# Swapping residues in a nanobody against a polyketide cyclase family protein

The target is a polyketide cyclase/dehydrase/lipid transport protein from Intrasporangiaceae.

Target sequence: MVTVMRRFAFVDRWLLPARPGEVFEVLADVDGYPRWWPEVRSMRRIDDCRGTAVVRSRLPMNLHLQMTRETVDPDEGVLRVGIRGDLLGWAQWIVIDEGEGTAAVFTQEVEPAKRAWRAAASAAPVLGRHLLVRNHEAMMHSGRASLARYLRTGPAGPAGAG

Starting nanobody, numbered sequentially along the chain: QVQLVESGGGLVQAGDSLTLSCAASGRTKLVQAMGWFRQHPGKEREFVASIRLDDGITYYADSVKGRFTISRDDVKNMVYLQMNSLKPEDTAVYYCAASYVRWGLGSPDLYVYWGQGTQVTVSS

Predicted starting complex, target first:
């Protein structure tokens, strides 16, 4: 019996050396994620509202995700997608002007969708949860550093790279 | 983008009751949960109670179960903490907090906005 589906909630705050509008534009460019975020291995647009992604962090597994746009609100700095596939739930960016820089607040609520994964997490819940949390932390640490670098050099690439 | 203001703290005797209020303003539409935390002198903040705003489901720390009740008024954008049978151990600064997520609400790391806090002192 699978007794409990494991749910994960994340909040990560990235302090970034760019203006809120610049940060919002990069985060809203869903096709652009693989250019700066190594763990986003691929991204393919299906239509204006839907896309697919493959993500992989430190764990030796690819997550195949289907995403649906739910909110794009530049005035409030909100970007939100629904997530299906190997994860079920949603992810959201909130871009906040902090005067000296910008906070990009990532919020996410997801469940693993594969039966074998749910069964493994239920059988070894402390270890399985810890590994997934560490996997998320590694991806977010990498993304923060990479986005900060990408913003310093511009979305088209490094200055003078051409 | 969300501002939280606590009120209702004060000095009371052991066994007394007290109600804390938290007024939320700003962009509250996306907030999914509200919670109360407290900080004892010299300690880190600890979870007290939370409420999910879509379905009203509540969670409590073991130390307050049966004595404290969290509730909300959606029309006024208010969240309350009714504290009954207060003990000297309940003495702390109480903080209201808001979250965009609905799960894991015992962790202060999942709350994005925080109030300034209100002092509750329970004398023996």
């Amino acid at each position: 019996m699978v007794t409990v589906m494991r749910r994960f909630a994340f909040v990560d705050r990235w302090l970034l050396p760019a203006r809120p509008g610049e940060v919002f534009e990069v985060l809203a460019d869903v096709d652009g994620y693989p250019r700066w975020w190594p763990e986003v291995r691929s991204m393919r647009r299906i239509d204006d509202c839907r896309g697919t992604a493959v993500v992989r962090s430190r764990l030796p597994m690819n997550l195949h995700l289907q995403m649906t746009r739910e909110t794009v609100d530049p005035d409030e700095g909100v970007l939100r997608v629904g997530i299906r596939g190997d994860l079920l739930g949603w992810a959201q960016w909130i871009v906040i002007d902090e005067g000296e820089g910008t906070a990009a607040v990532f919020t996410q609520e997801v469940e693993p969708a594969k039966r074998a994964w749910r069964a493994a997490a239920s059988a070894a819940p402390v270890l399985g949860r810890h590994l997934l949390v560490r996997n998320h932390e590694a991806m977010m640490h990498s993304g923060r550093a990479s986005l900060a670098r990408y913003l310093r050099t511009g979305p088209a690439g490094p200055a003078g790279a051409g | 983008q969300v501002q939280l203001v606590e009120s209702g703290g004060g000095l009371v005797q052991a066994g007394d009751s007290l109600t804390l209020s938290c007024a939320a303003s700003g962009r509250t539409k996306l907030v999914q949960a509200m919670g109360w935390f407290r900080q004892h002198p010299g300690k880190e903040r600890e979870f007290v109670a939370s409420i999910r705003l879509d379905d009203g489901i509540t969670y409590y720390a073991d130390s307050v179960k049966g004595r404290f009740t969290i509730s909300r008024d959606d029309v006024k954008n208010m969240v309350y903490l009714q504290m009954n049978s207060l003990k000297p151990e309940d003495t702390a600064v109480y903080y209201c907090a808001a979250s965009y997520v609905r799960w894991g609400l015992g962790s202060p790391d999942l709350y994005v906005y925080w109030g300034q806090g209100t002092q509750v002192t329970v004398s023996s």

All structures and outcomes here come from computational prediction, not laboratory measurement.

## Y100Q

The starting design is the first running best. Its Y100, in CDR3, packs against the target's I94 and T107. If it were swapped for glutamine, binding would probably be severely compromised. The mutant has no reliable pose, but a likely explanation is that a slim, polar amide cannot replace a broad ring against these strand residues.

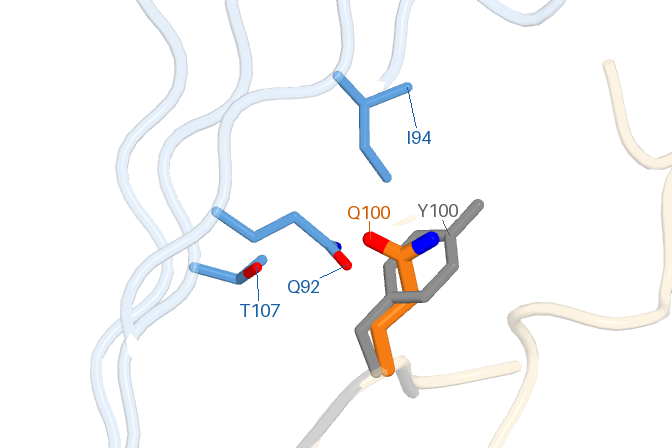
Y100Q beside target Q92, I94 and T107, with the old side chain gray, the new one orange and target residues blue. Throughout, dashed lines are the polar contacts of just the one model drawn; a bond that most other predictions lack is treated as absent in the text.

## Y100R

The same tyrosine, resting on target I94 and T107, now becomes arginine. Y100R renders the binder far less potent in the prediction, again without a dependable pose. Arginine has length and a flat tip, but its charge probably suits the nonpolar I94 poorly.

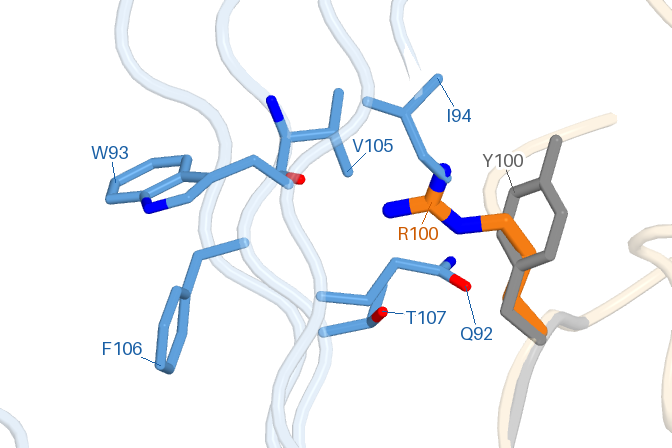
Y100R laid onto the earlier design's pose, near target Q92, I94, V105 and T107.

## L110Y

The binder's L110, also in CDR3, lies against target A9, F10 and V11. Following its swap to tyrosine, predicted binding is essentially unaltered. Y110 keeps A9 and V11, loses F10 and hydrogen-bonds to the backbone of A9, which binder W103 now touches too. The gains and the loss may cancel, and leucine stays.

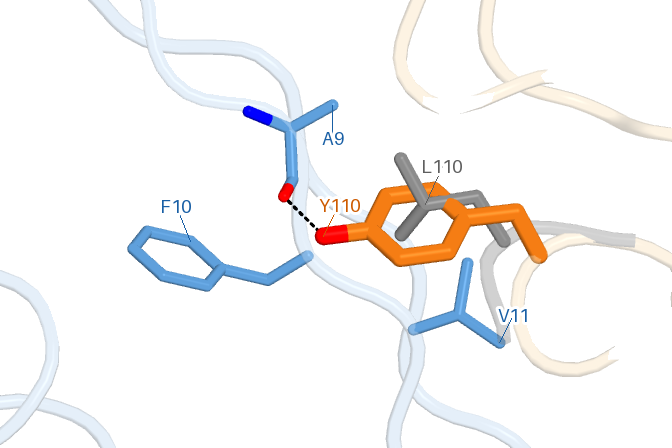
L110Y with target A9, F10 and V11.

## D109L

The binder's D109, in CDR3, only grazes target V11. If it became leucine, binding would probably be much the same. Leucine also just brushes V11, while binder W103 picks up target A9. A greasier side chain seems to offer little where it has so little to cover, and the swap is not kept.

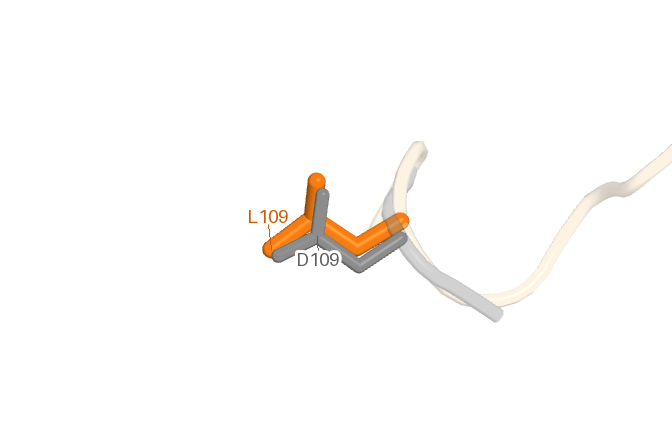
D109L, with no target residue close enough to be drawn.

## R102G

In CDR3, the binder's R102 makes a backbone hydrogen bond to target E109. Swapping it for glycine renders the binder less potent by prediction, and its pose is uncertain. Glycine could in principle make the same bond, so the cost may come from a floppier loop or from losing a positive charge near the glutamate.

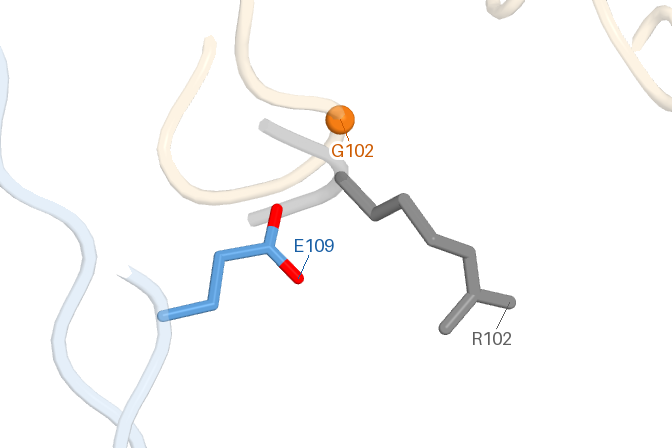
R102G with target E109.

## L110V

This swap shortens the binder leucine that covers target A9, F10 and V11. Following L110V, computed binding is reduced, and the mutant cannot be placed with confidence. Valine is still hydrophobic but may be too short to reach the strand well.

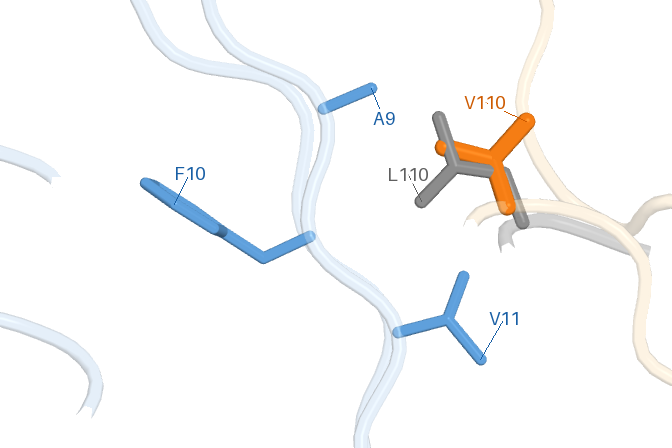
L110V with target A9, F10 and V11.

## R102P

Binder R102, whose backbone bonds to target E109, is swapped for proline. If this change were made, binding would probably be badly compromised. No trustworthy pose emerges. Proline lacks an amide hydrogen and restricts the backbone, so it could disrupt that bond or the loop's shape. Like glycine, it also removes the charge.

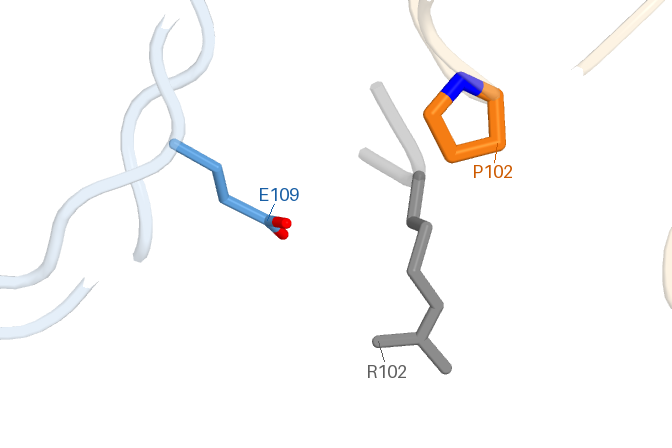
R102P with target E109.

## L110I

Isoleucine replaces its isomer at binder position 110, which contacts target A9, F10 and V11. L110I renders the binder neither more nor less potent in the model, so it is not kept. I110 packs only against V11, and the contacts do not explain why losing the other two costs so little.

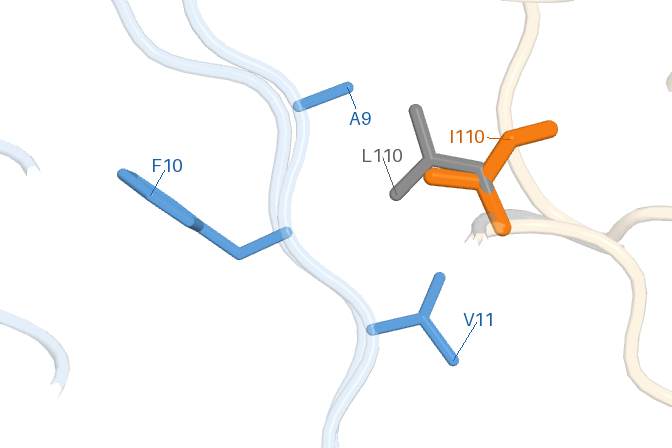
L110I with target A9, F10 and V11.

## W103L

The binder's W103, in CDR3, packs against target R7 and E109 and hydrogen-bonds to E109 through both backbone and side chain. Following its swap to leucine, predicted binding is enhanced, and this mutant becomes the running best.

L103 packs against target R7, F8, A9 and E109. Both hydrogen bonds disappear, as does a salt bridge between binder R27 and target E76. The smaller side chain probably settles more snugly along the strand, which would outweigh those polar losses.

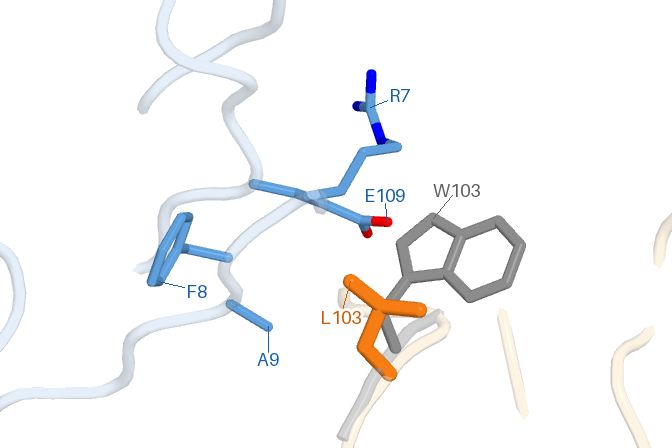
W103L with target R7, F8, A9 and E109.

## L103R

The binder's new L103, touching target R7, F8, A9 and E109, is swapped for arginine. If L103R were made, binding would probably be compromised. R103 packs against R7 and E109 and restores a backbone hydrogen bond to E109, but it loses F8 and A9 and brings a positive charge close to R7. Repulsion and poorer packing are both plausible causes, and leucine stays.

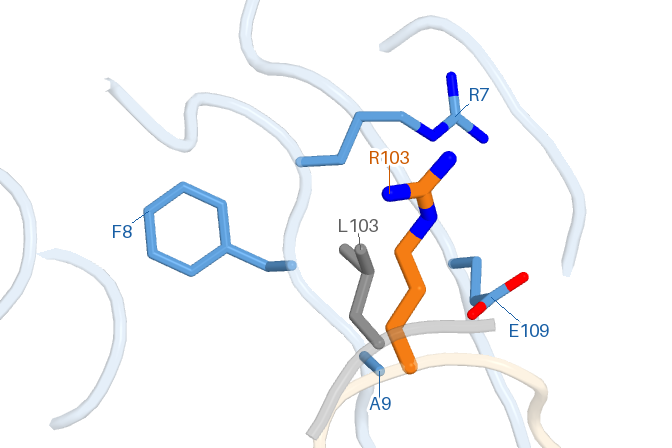
L103R with target R7, F8, A9 and E109.

## D109Y

In the running best, binder D109 makes a backbone hydrogen bond to target R13. Swapping it for tyrosine renders the binder about equally potent in the prediction. The bond survives, and binder L103 gains a contact with target V4. As with leucine here, the side chain seems to matter little, and aspartate stays.

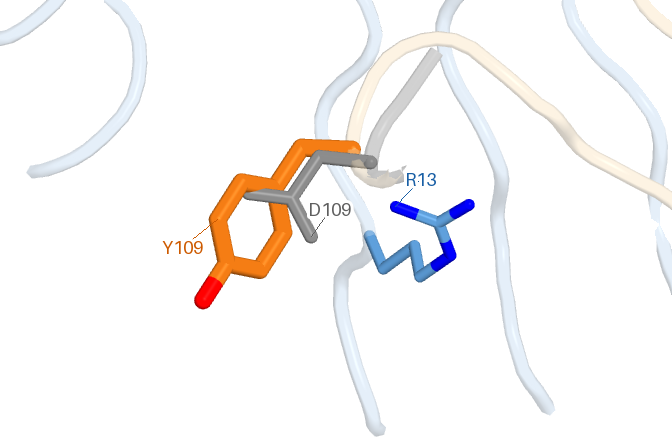
D109Y with target R13.

## R27K

The binder's R27, in CDR1, now forms a salt bridge with target D73 and packs against E76. Following its swap to lysine, modelled binding is enhanced, and R27K joins W103L in the running best. K27 keeps the packing against E76 but loses the salt bridge. The contacts do not explain the gain, though they suggest the bridge is dispensable.

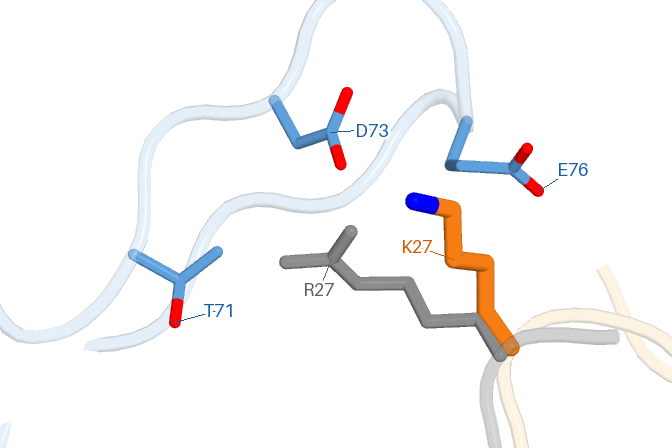
R27K with target T71, D73 and E76.

## L110M

At this stage, binder L110 touches target F10 and V11. If it were swapped for methionine, binding would probably be greatly improved, so L110M is added to the running best.

M110 covers A9 as well as F10 and V11. Its long, flexible, nonpolar side chain may follow the strand more closely than the branched or aromatic residues tried earlier. The gain comes even though binder R102 now sits near the like charge of target R7.

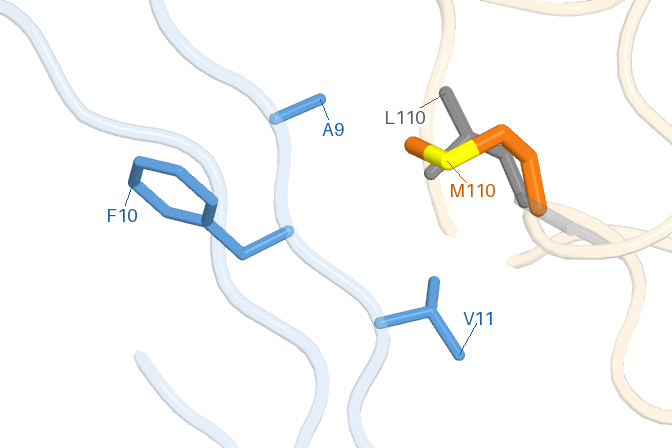
L110M with target A9, F10 and V11.

## S107L

The binder's S107, in CDR3, has no lasting contact with the target. Swapping it for leucine renders the binder no more or less potent by prediction. Leucine finds no steady partner either, which probably explains the indifference, and serine stays.

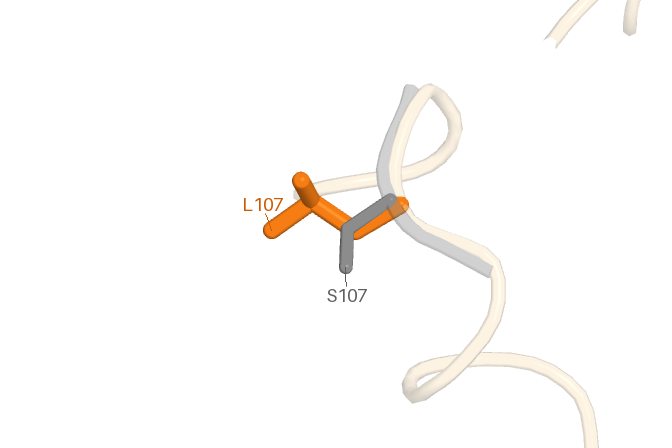
S107L, with no target residue near enough to be drawn.

## M110Q

Binder M110, spanning target A9, F10 and V11, becomes glutamine. Following M110Q, computed binding is sharply reduced. Q110 hydrogen-bonds to the backbone of A9 but loses all three packing contacts, while binder V101 picks up V11. Because glutamine is about as long as methionine, the result suggests that this site needs nonpolar surface as well as reach.

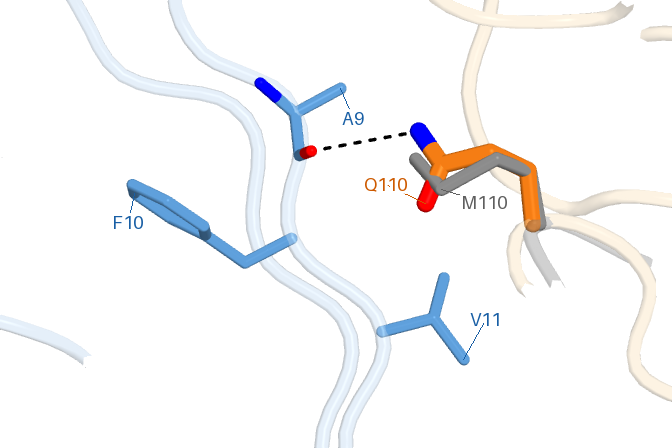
M110Q with target A9, F10 and V11.

## Y100W

Binder Y100, still against target I94 and T107, is swapped for tryptophan. If this change were made, binding would probably be heavily compromised. W100 keeps I94 but trades T107 for Q92. Elsewhere, binder V101 gains target V11 and E109, binder L30 loses target R80, and binder R102 moves away from target R7.

These shifts suggest that the larger ring pushes the binder out of its fit. Together with the glutamine and arginine mutants, this points to a site that needs tyrosine's particular size and shape.

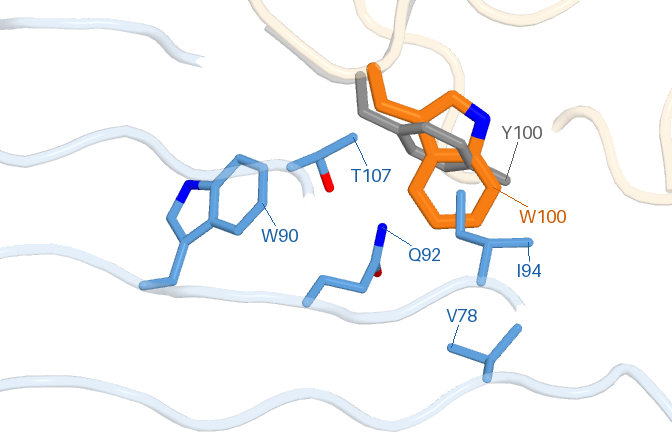
Y100W with target W90, Q92, I94 and T107.

## Y111D

The binder's Y111, in CDR3, makes a backbone hydrogen bond to target R13. Swapping it for aspartate renders the binder far less potent in the model, with no credible pose, so tyrosine stays. A backbone contact alone does not explain the loss. The ring may support the loop, or a charge may be poorly tolerated here.

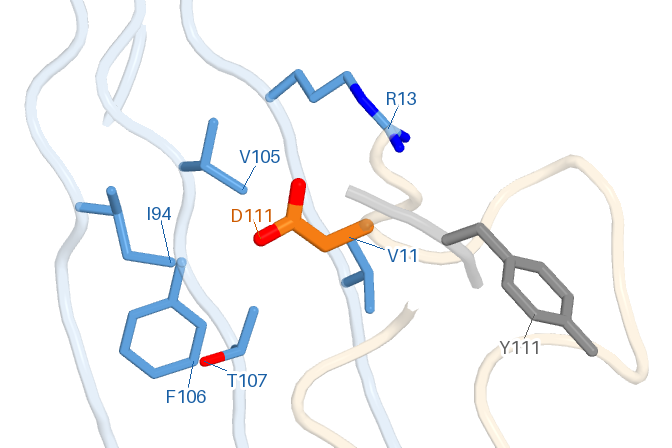
Y111D laid onto the earlier design's pose, near target V11, R13, I94 and V105.

## The resulting design

The overall best carries R27K/W103L/L110M. It has a confidently modelled interface and is predicted to bind far better than the starting nanobody.

Final sequence: QVQLVESGGGLVQAGDSLTLSCAASGKTKLVQAMGWFRQHPGKEREFVASIRLDDGITYYADSVKGRFTISRDDVKNMVYLQMNSLKPEDTAVYYCAASYVRLGLGSPDMYVYWGQGTQVTVSS

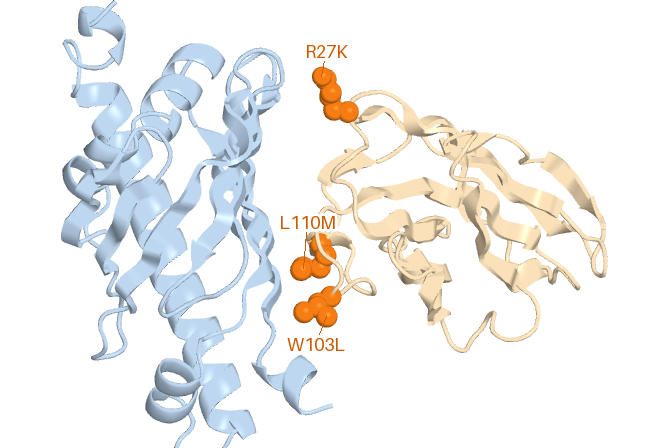
The final complex, with the target pale blue, the binder pale orange and side chains that differ from the start as orange spheres.

## What this target wants

The predictions favor a CDR3 that lays well-fitted, largely nonpolar side chains across the target's strands. Methionine at binder position 110 covers target A9, F10 and V11, and leucine at 103 covers R7, F8 and A9. Tyrosine at 100, against target I94 and T107, beats every replacement tried. Binder V101 packs against target A9 and W90, and binder V112 against target V105, though neither was varied.

Backbone hydrogen bonds link binder R102 to target E109, and binder D109 and Y111 to target R13. The predictions favor keeping R102 and Y111, while binder positions 107 and 109 tolerate the swaps tried without benefit. In CDR1, lysine is preferred to arginine at 27, beside target E76.

The swaps to avoid, by these predictions, are glutamine, arginine or tryptophan at 100, glycine or proline at 102, arginine at 103, valine or glutamine at 110, and aspartate at 111. Across these mutants, close packing appears to be a better guide than an added hydrogen bond or a preserved salt bridge.